# Nanobody edits against a Flavobacteriaceae methyltransferase

Target methyltransferase: MDLKVYTHQEYKRYCLAEGSQHIVSEFALFQILKLIQKYNIKKILEVGVGIGTISGSILMYSRLEDLSLKVSGTEANSFCLNQIPQNLNGDYNQMNLYRDVRDLPNEEEYELVIIDGGENNLLEIKRKLVRCGIVVIEGDRADQVELVRKIFPRSRYVQLISLERNGEYSVKNTDDYQGGLKVIFTDPTIRHHFHWLKLKIITKLDFYNRKISK

Starting nanobody, numbered sequentially like the target: QVQLVESGGGLVQAGDSLRLACAASGITFSYYAMGWFRQAPGKEREYIARISKDGSITYYADSVKGRYTISRDNAKNTAYLQMNSLKPEDTANYYCAASLVEGPGETEEYYAYWGQGTQVTVSS

The predicted pose of the binder on its target:
Amino acid sequence: MDLKVYTHQEYKRYCLAEGSQHIVSEFALFQILKLIQKYNIKKILEVGVGIGTISGSILMYSRLEDLSLKVSGTEANSFCLNQIPQNLNGDYNQMNLYRDVRDLPNEEEYELVIIDGGENNLLEIKRKLVRCGIVVIEGDRADQVELVRKIFPRSRYVQLISLERNGEYSVKNTDDYQGGLKVIFTDPTIRHHFHWLKLKIITKLDFYNRKISK
Amino acid sequence: QVQLVESGGGLVQAGDSLRLACAASGITFSYYAMGWFRQAPGKEREYIARISKDGSITYYADSVKGRYTISRDNAKNTAYLQMNSLKPEDTANYYCAASLVEGPGETEEYYAYWGQGTQVTVSS
Repeated sequence: MDLKVYTHQEYKRYCLAEGSQHIVSEFALFQILKLIQKYNIKKILEVGVGIGTISGSILMYSRLEDLSLKVSGTEANSFCLNQIPQNLNGDYNQMNLYRDVRDLPNEEEYELVIIDGGENNLLEIKRKLVRCGIVVIEGDRADQVELVRKIFPRSRYVQLISLERNGEYSVKNTDDYQGGLKVIFTDPTIRHHFHWLKLKIITKLDFYNRKISK
Repeated sequence: QVQLVESGGGLVQAGDSLRLACAASGITFSYYAMGWFRQAPGKEREYIARISKDGSITYYADSVKGRYTISRDNAKNTAYLQMNSLKPEDTANYYCAASLVEGPGETEEYYAYWGQGTQVTVSS
């Protein structure tokens, strides 16, 4: 499937959902799906599911591509908990939803951890992440990046940015660039290291391009 | 409208068995983990048992472990609590509850919907 077209369609759908003011950016959603595809990620944890934009998009992607991905998430907000089944419809049956990271099964480990909200128990993420797992952080959360990198001192970090502004369909301000994605390769493989280097170069070029475009 | 309706309560003698049922309507039952709580006169409501959304995982409070069995039939939108070897201290109002999250769920904050309760009285 074309991930950019798919992401665009799913992002627009979630922009119409109740409570969509703080959903993931379209760019960040696209980058998450690209990581899942590139690394053939099978087990995903979303910390702070919200109304289900990321988890729902991953589950629908899994169904349409016949991938059998395992998606777990945490959410404590009552409004969000009630919205998730509505927004995911039948795909909700494939969602493993918990209130708190401490409620996750002790034997479950994840290849990708998506942090999309406030979380007081980021140290538990170390126990839940496979060796060479990937952590991504959405939003303006430099403190979470610092904490994750202290937990994984050999990690490689890159912040991805968008050259595209929010579209008219978005719940976000059209004058702003789409939100980026913070990517942390916690214990990088050789493949992770080269990908990280490539992303660092791309990000430097993208910052320059934003600067000259004003 | 979401409704959870407990049934099967009554007056029984110590040592007897009793089966409670919780019929759910107004929800997609398979989306919910189900729990049972009880409240004895003058006491706080206490957790008894919980069953996962697909029925594959069950949890029990220590006070009832080995005597009670929780089960569910998703085709009938019903959860059950089989209570064996009943004691006078099991006398309480029994509530079923529905939860959108998985895990042990031993506190009331994990549950979005509650039934009105069914009385179980165990005489000496």

All structures and binding outcomes here were computed, and none was measured.

## CDR1 and the far end of CDR3

With Y31F/Y110D, predicted binding weakened sharply, and the mutant could not be placed reliably on the target. In the starting design, CDR1 residue Y31 lay against target P85 and Y92 and hydrogen-bonded to the N89 backbone. Y110 in CDR3 rested on target R99 and hydrogen-bonded to D103. Either edit could have been responsible.

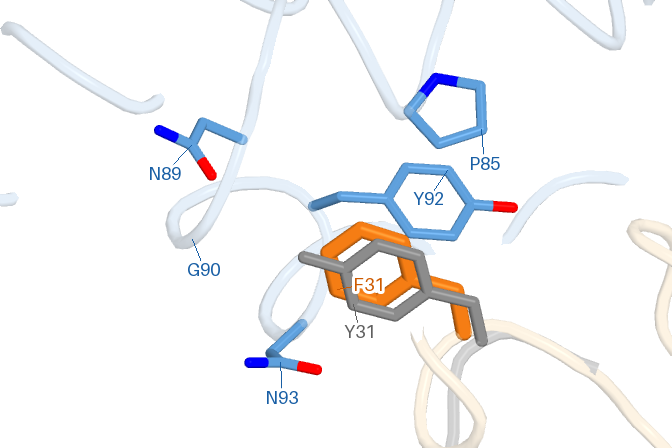
Y31F near target P85, N89 and Y92, with the old side chain gray, the new one orange and target residues blue. Dashes in these pictures mark polar contacts in a single prediction; the text goes by what most predictions agree on, which may be fewer bonds.

Y110H, examined alone, diminished modelled binding. Histidine still leaned on target R99 but made no bond to D103, perhaps because it is shorter than tyrosine.

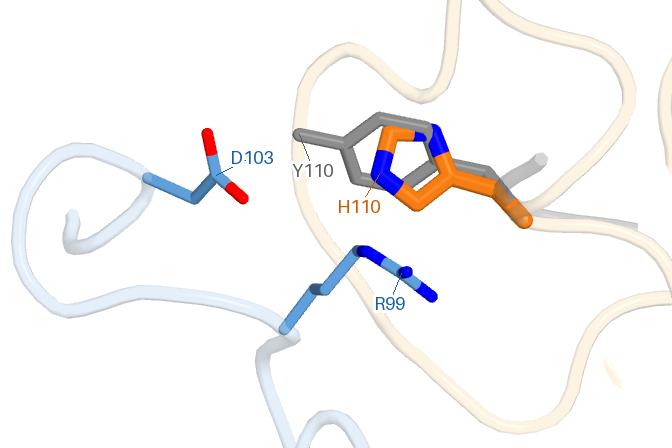
Y110H beside target R99 and D103.

The E109Q mutant's predicted affinity sank below that of the incumbent, still the starting design. The salt bridge from this CDR3 glutamate to target R99 gave way to a hydrogen bond from the binder's backbone, suggesting that the charge mattered. Binder K53, in CDR2, also switched its hydrogen bond from target Y92 to the M95 backbone.

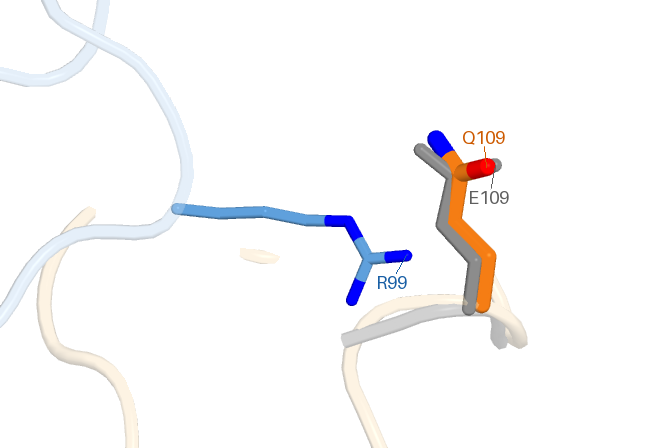
E109Q beside target R99.

The computed affinity of Y110Q came out behind the incumbent's. Glutamine only grazed target R99 and missed D103, and binder E109 lost its salt bridge. A flexible amide apparently could not replace a flat ring with a hydroxyl at its tip.

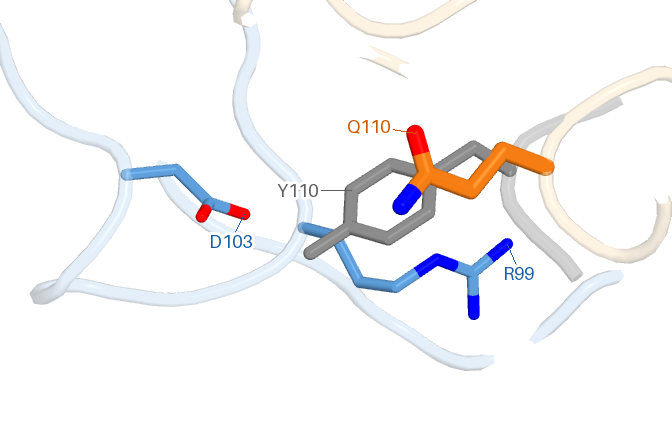
Y110Q with target R99 and D103.

## CDR3 along the target's N96–Y98 strand

With V101Y/E102D, predicted binding improved, and this mutant became the incumbent. Y101 kept valine's contacts with target L81, L97, Y98 and R99 and added a hydrogen bond to the E75 backbone. D102 retained the backbone pairing with target L97 and the contact with Y98, while gaining contact with N96 and a side-chain hydrogen bond to the L97 backbone. Binder E109 lost its salt bridge, but the new bonds plausibly outweighed that. Neither edit could be credited separately.

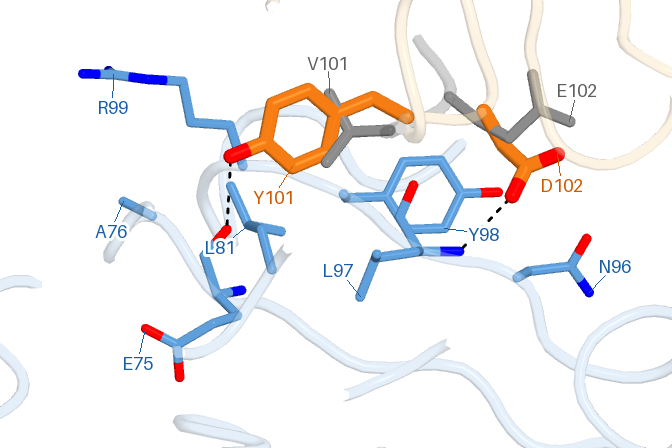
V101Y/E102D among target E75, L81, N96, L97, Y98 and R99.

Y101H/Y110F greatly diminished modelled binding, leaving no dependable bound arrangement. The edits removed the hydroxyls that had reached the target's E75 backbone and D103, though their individual costs were unresolved.

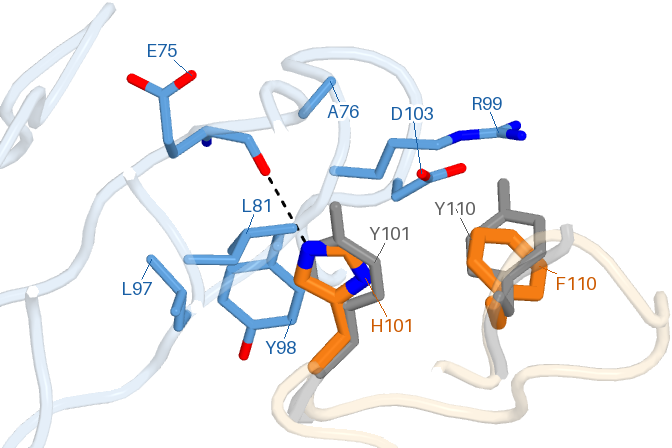
Y101H/Y110F near target E75, L81, Y98, R99 and D103.

The L100A mutant's predicted affinity rose above the incumbent's, and the edit was carried forward. Leucine had touched L81, P85 and Y92 on the target's helices, whereas alanine kept only the backbone hydrogen bond to Y92. The contacts did not explain the gain, although leucine's branched side chain may have fitted awkwardly.

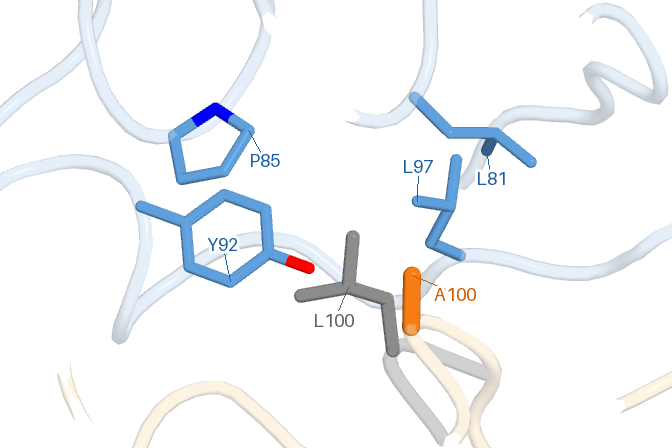
L100A facing target L81, P85 and Y92.

Set against this new incumbent, D102L came out behind in computed affinity. Leucine preserved the backbone pairing and the contacts with target N96 and Y98, but its nonpolar side chain could not hydrogen-bond to the L97 backbone. Binder K53 and A100 also lost their bonds to target Y92, so the aspartate may have helped position its neighbors.

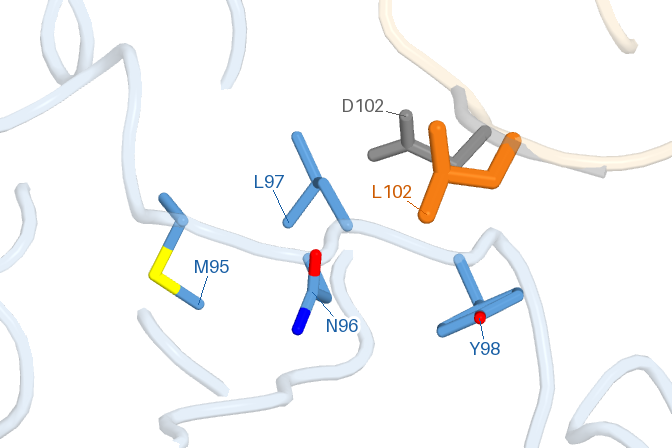
D102L against target N96, L97 and Y98.

## The target's R99 loop and Y92 helix

With Y110D alone, predicted binding weakened drastically, and no reliable complex emerged. Aspartate removed the ring that had covered target R99 and probably brought negative charge too near D103. This edit could by itself have accounted for the Y31F/Y110D result.

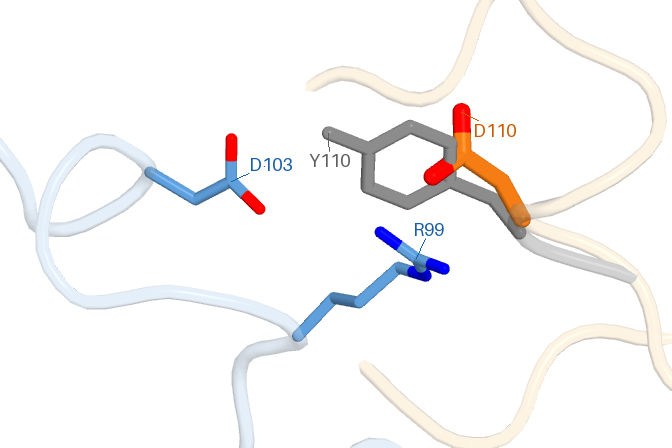
Y110D overlaid on the earlier design's pose, with target R99 and D103.

E109S diminished modelled binding, even though serine formed a hydrogen bond to target R99 where the incumbent's glutamate had merely rested against it. As with E109Q, losing a negative charge near the arginine was a plausible cause.

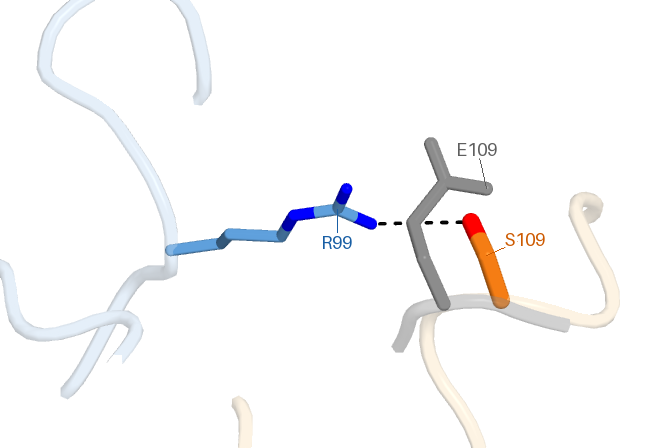
E109S next to target R99.

The Y31Q mutant's predicted affinity fell far below the incumbent's. Glutamine still touched target Y92 but lost both P85 and the hydrogen bond to the N89 backbone. Tyrosine seemed to serve twice here, its ring meeting the target's proline and tyrosine while its hydroxyl reached the loop.

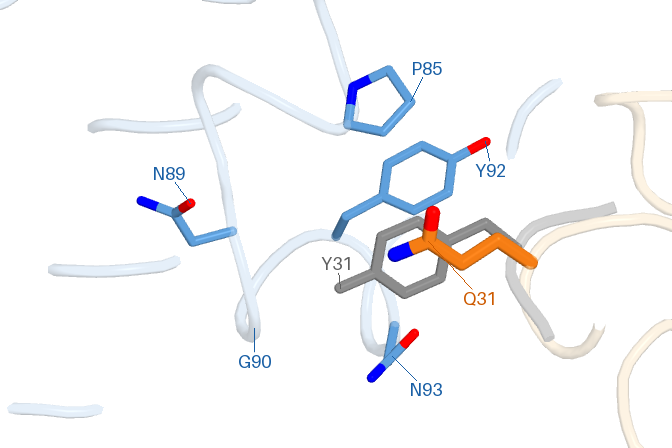
Y31Q near target P85, N89 and Y92.

## CDR1 and CDR3 across the helices and strand

The computed affinity of Y32L/Y101L trailed the incumbent's. Position 32, in CDR1, made no lasting target contact with either side chain. L101 retained target L81, L97, Y98 and R99 but lost all contact with E75, including the hydrogen bond. That loss was the likelier cause, though an indirect effect of Y32L remained possible.

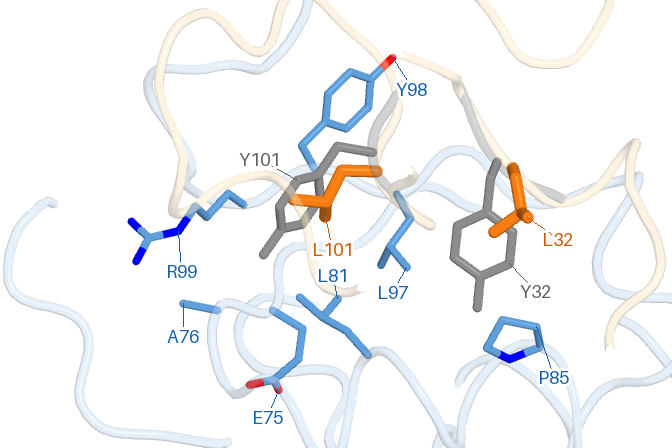
Y32L/Y101L with target E75, L81, P85, L97, Y98 and R99.

With A100Q, predicted binding improved, making this mutant the incumbent. Glutamine kept the backbone hydrogen bond to target Y92 and added a side-chain bond to N82. Amides pair readily with each other, so a polar group that reached this asparagine appeared more useful than leucine's nonpolar bulk or alanine's small size.

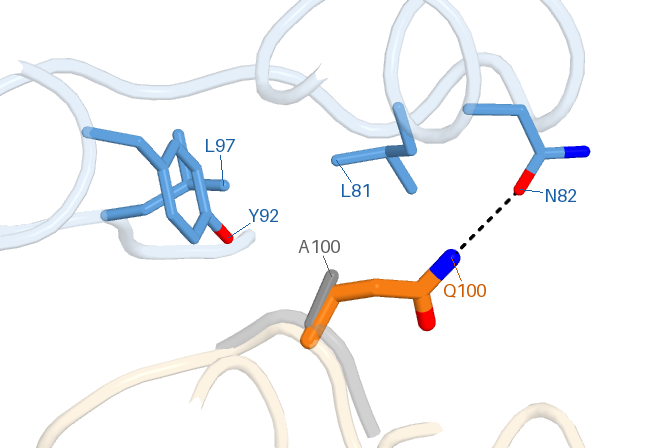
A100Q facing target L81, N82 and Y92.

Y31H/D102Y severely diminished modelled binding, and the mutant's placement was uncertain. Histidine may have fallen short of the target's N89 backbone, while tyrosine put a large ring where aspartate had bonded to L97. The two effects could not be separated.

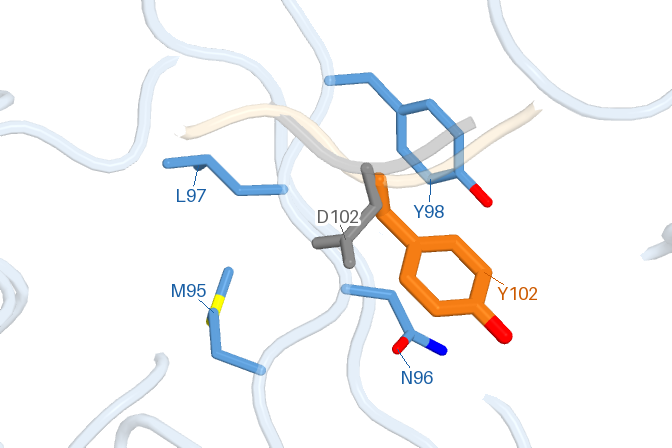
D102Y beside target N96, L97 and Y98.

The D102L/Y110E mutant's predicted affinity dropped far below the incumbent's. L102 again lacked the side-chain bond to target L97, and E110 replaced tyrosine's contacts with a negative charge close to target D103. Binder K53 lost target Y92, and Q100 rearranged its hydrogen bonds, letting go of N82. Since D102L alone had cost less in an earlier background, repulsion from D103 probably added to the damage.

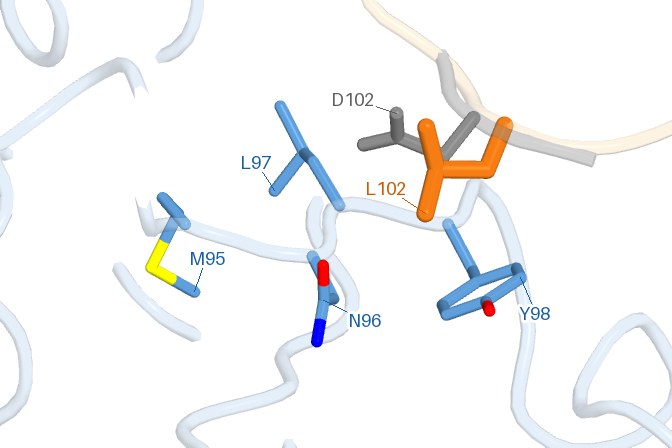
D102L along target N96, L97 and Y98.

In computed affinity, Y31I/Y113F came out behind. I31 maintained contact with target P85 and Y92 but could not hydrogen-bond to N89. In CDR3, Y113 had only brushed target N82, and F113 made no persistent contact. Binder Q100 also shifted its bond from target N82 to the L81 backbone. The result suggested that the hydroxyl of Y31 was useful, without isolating it.

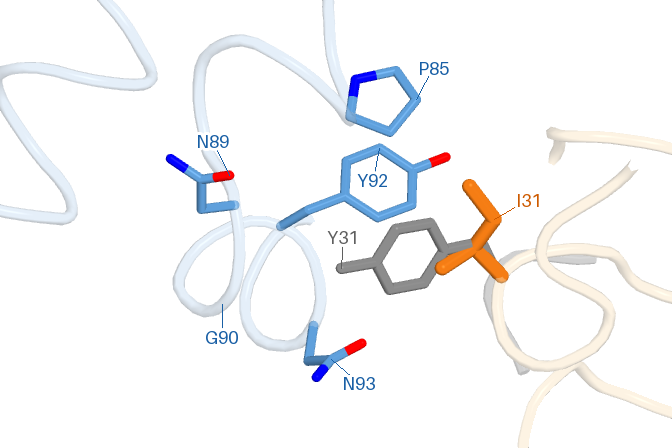
Y31I near target P85, N89 and Y92.

With D102Q, predicted binding weakened. Glutamine kept the backbone pairing but traded the side-chain bond to target L97 for one to N96. Binder K53 and Q100 both lost target Y92, and Q100 lost N82 too. Aspartate's short reach seemed to suit the strand better.

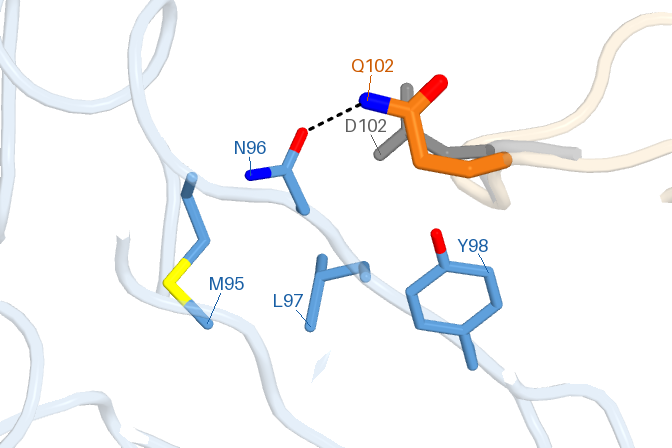
D102Q against target N96, L97 and Y98.

## The whole interface

The best design carried L100Q/V101Y/E102D. Its interface was confidently modelled, and its predicted binding was far better than that of the start.

Final nanobody: QVQLVESGGGLVQAGDSLRLACAASGITFSYYAMGWFRQAPGKEREYIARISKDGSITYYADSVKGRYTISRDNAKNTAYLQMNSLKPEDTANYYCAASQYDGPGETEEYYAYWGQGTQVTVSS

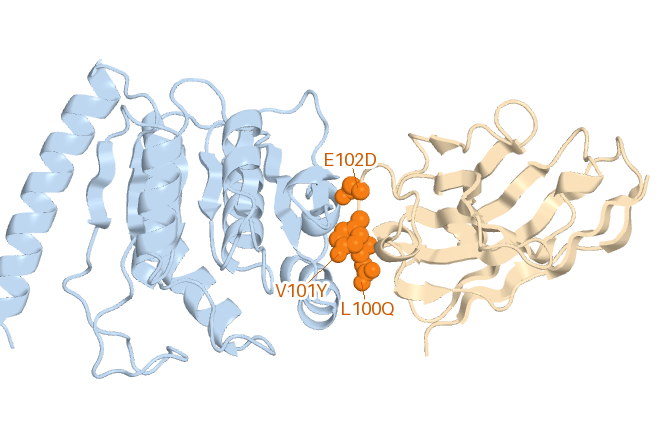
The final complex, with the target pale blue, the binder pale orange and side chains that differ from the start as orange spheres.

The predictions favored a CDR3 that combined close packing with well-placed hydrogen bonds. Binder position 100 did best as glutamine, reaching target N82 while its backbone held Y92. Position 101 favored tyrosine, spanning target L81 and L97–R99 and bonding to the E75 backbone. Position 102 favored a short aspartate, with both backbone and side chain engaging target L97.

Around this core, the predictions favored keeping binder Y31 against target P85, Y92 and N89, and binder Y110 over target R99 and D103. Binder E109 formed a salt bridge with target R99 in the final model, and the unedited K53 hydrogen-bonded to target Y92. The changes to avoid, on these predictions, were replacing the tyrosines at 31, 101 or 110, neutralizing 109, using longer or nonpolar side chains at 102, and especially placing an acid at 110 beside the target's D103.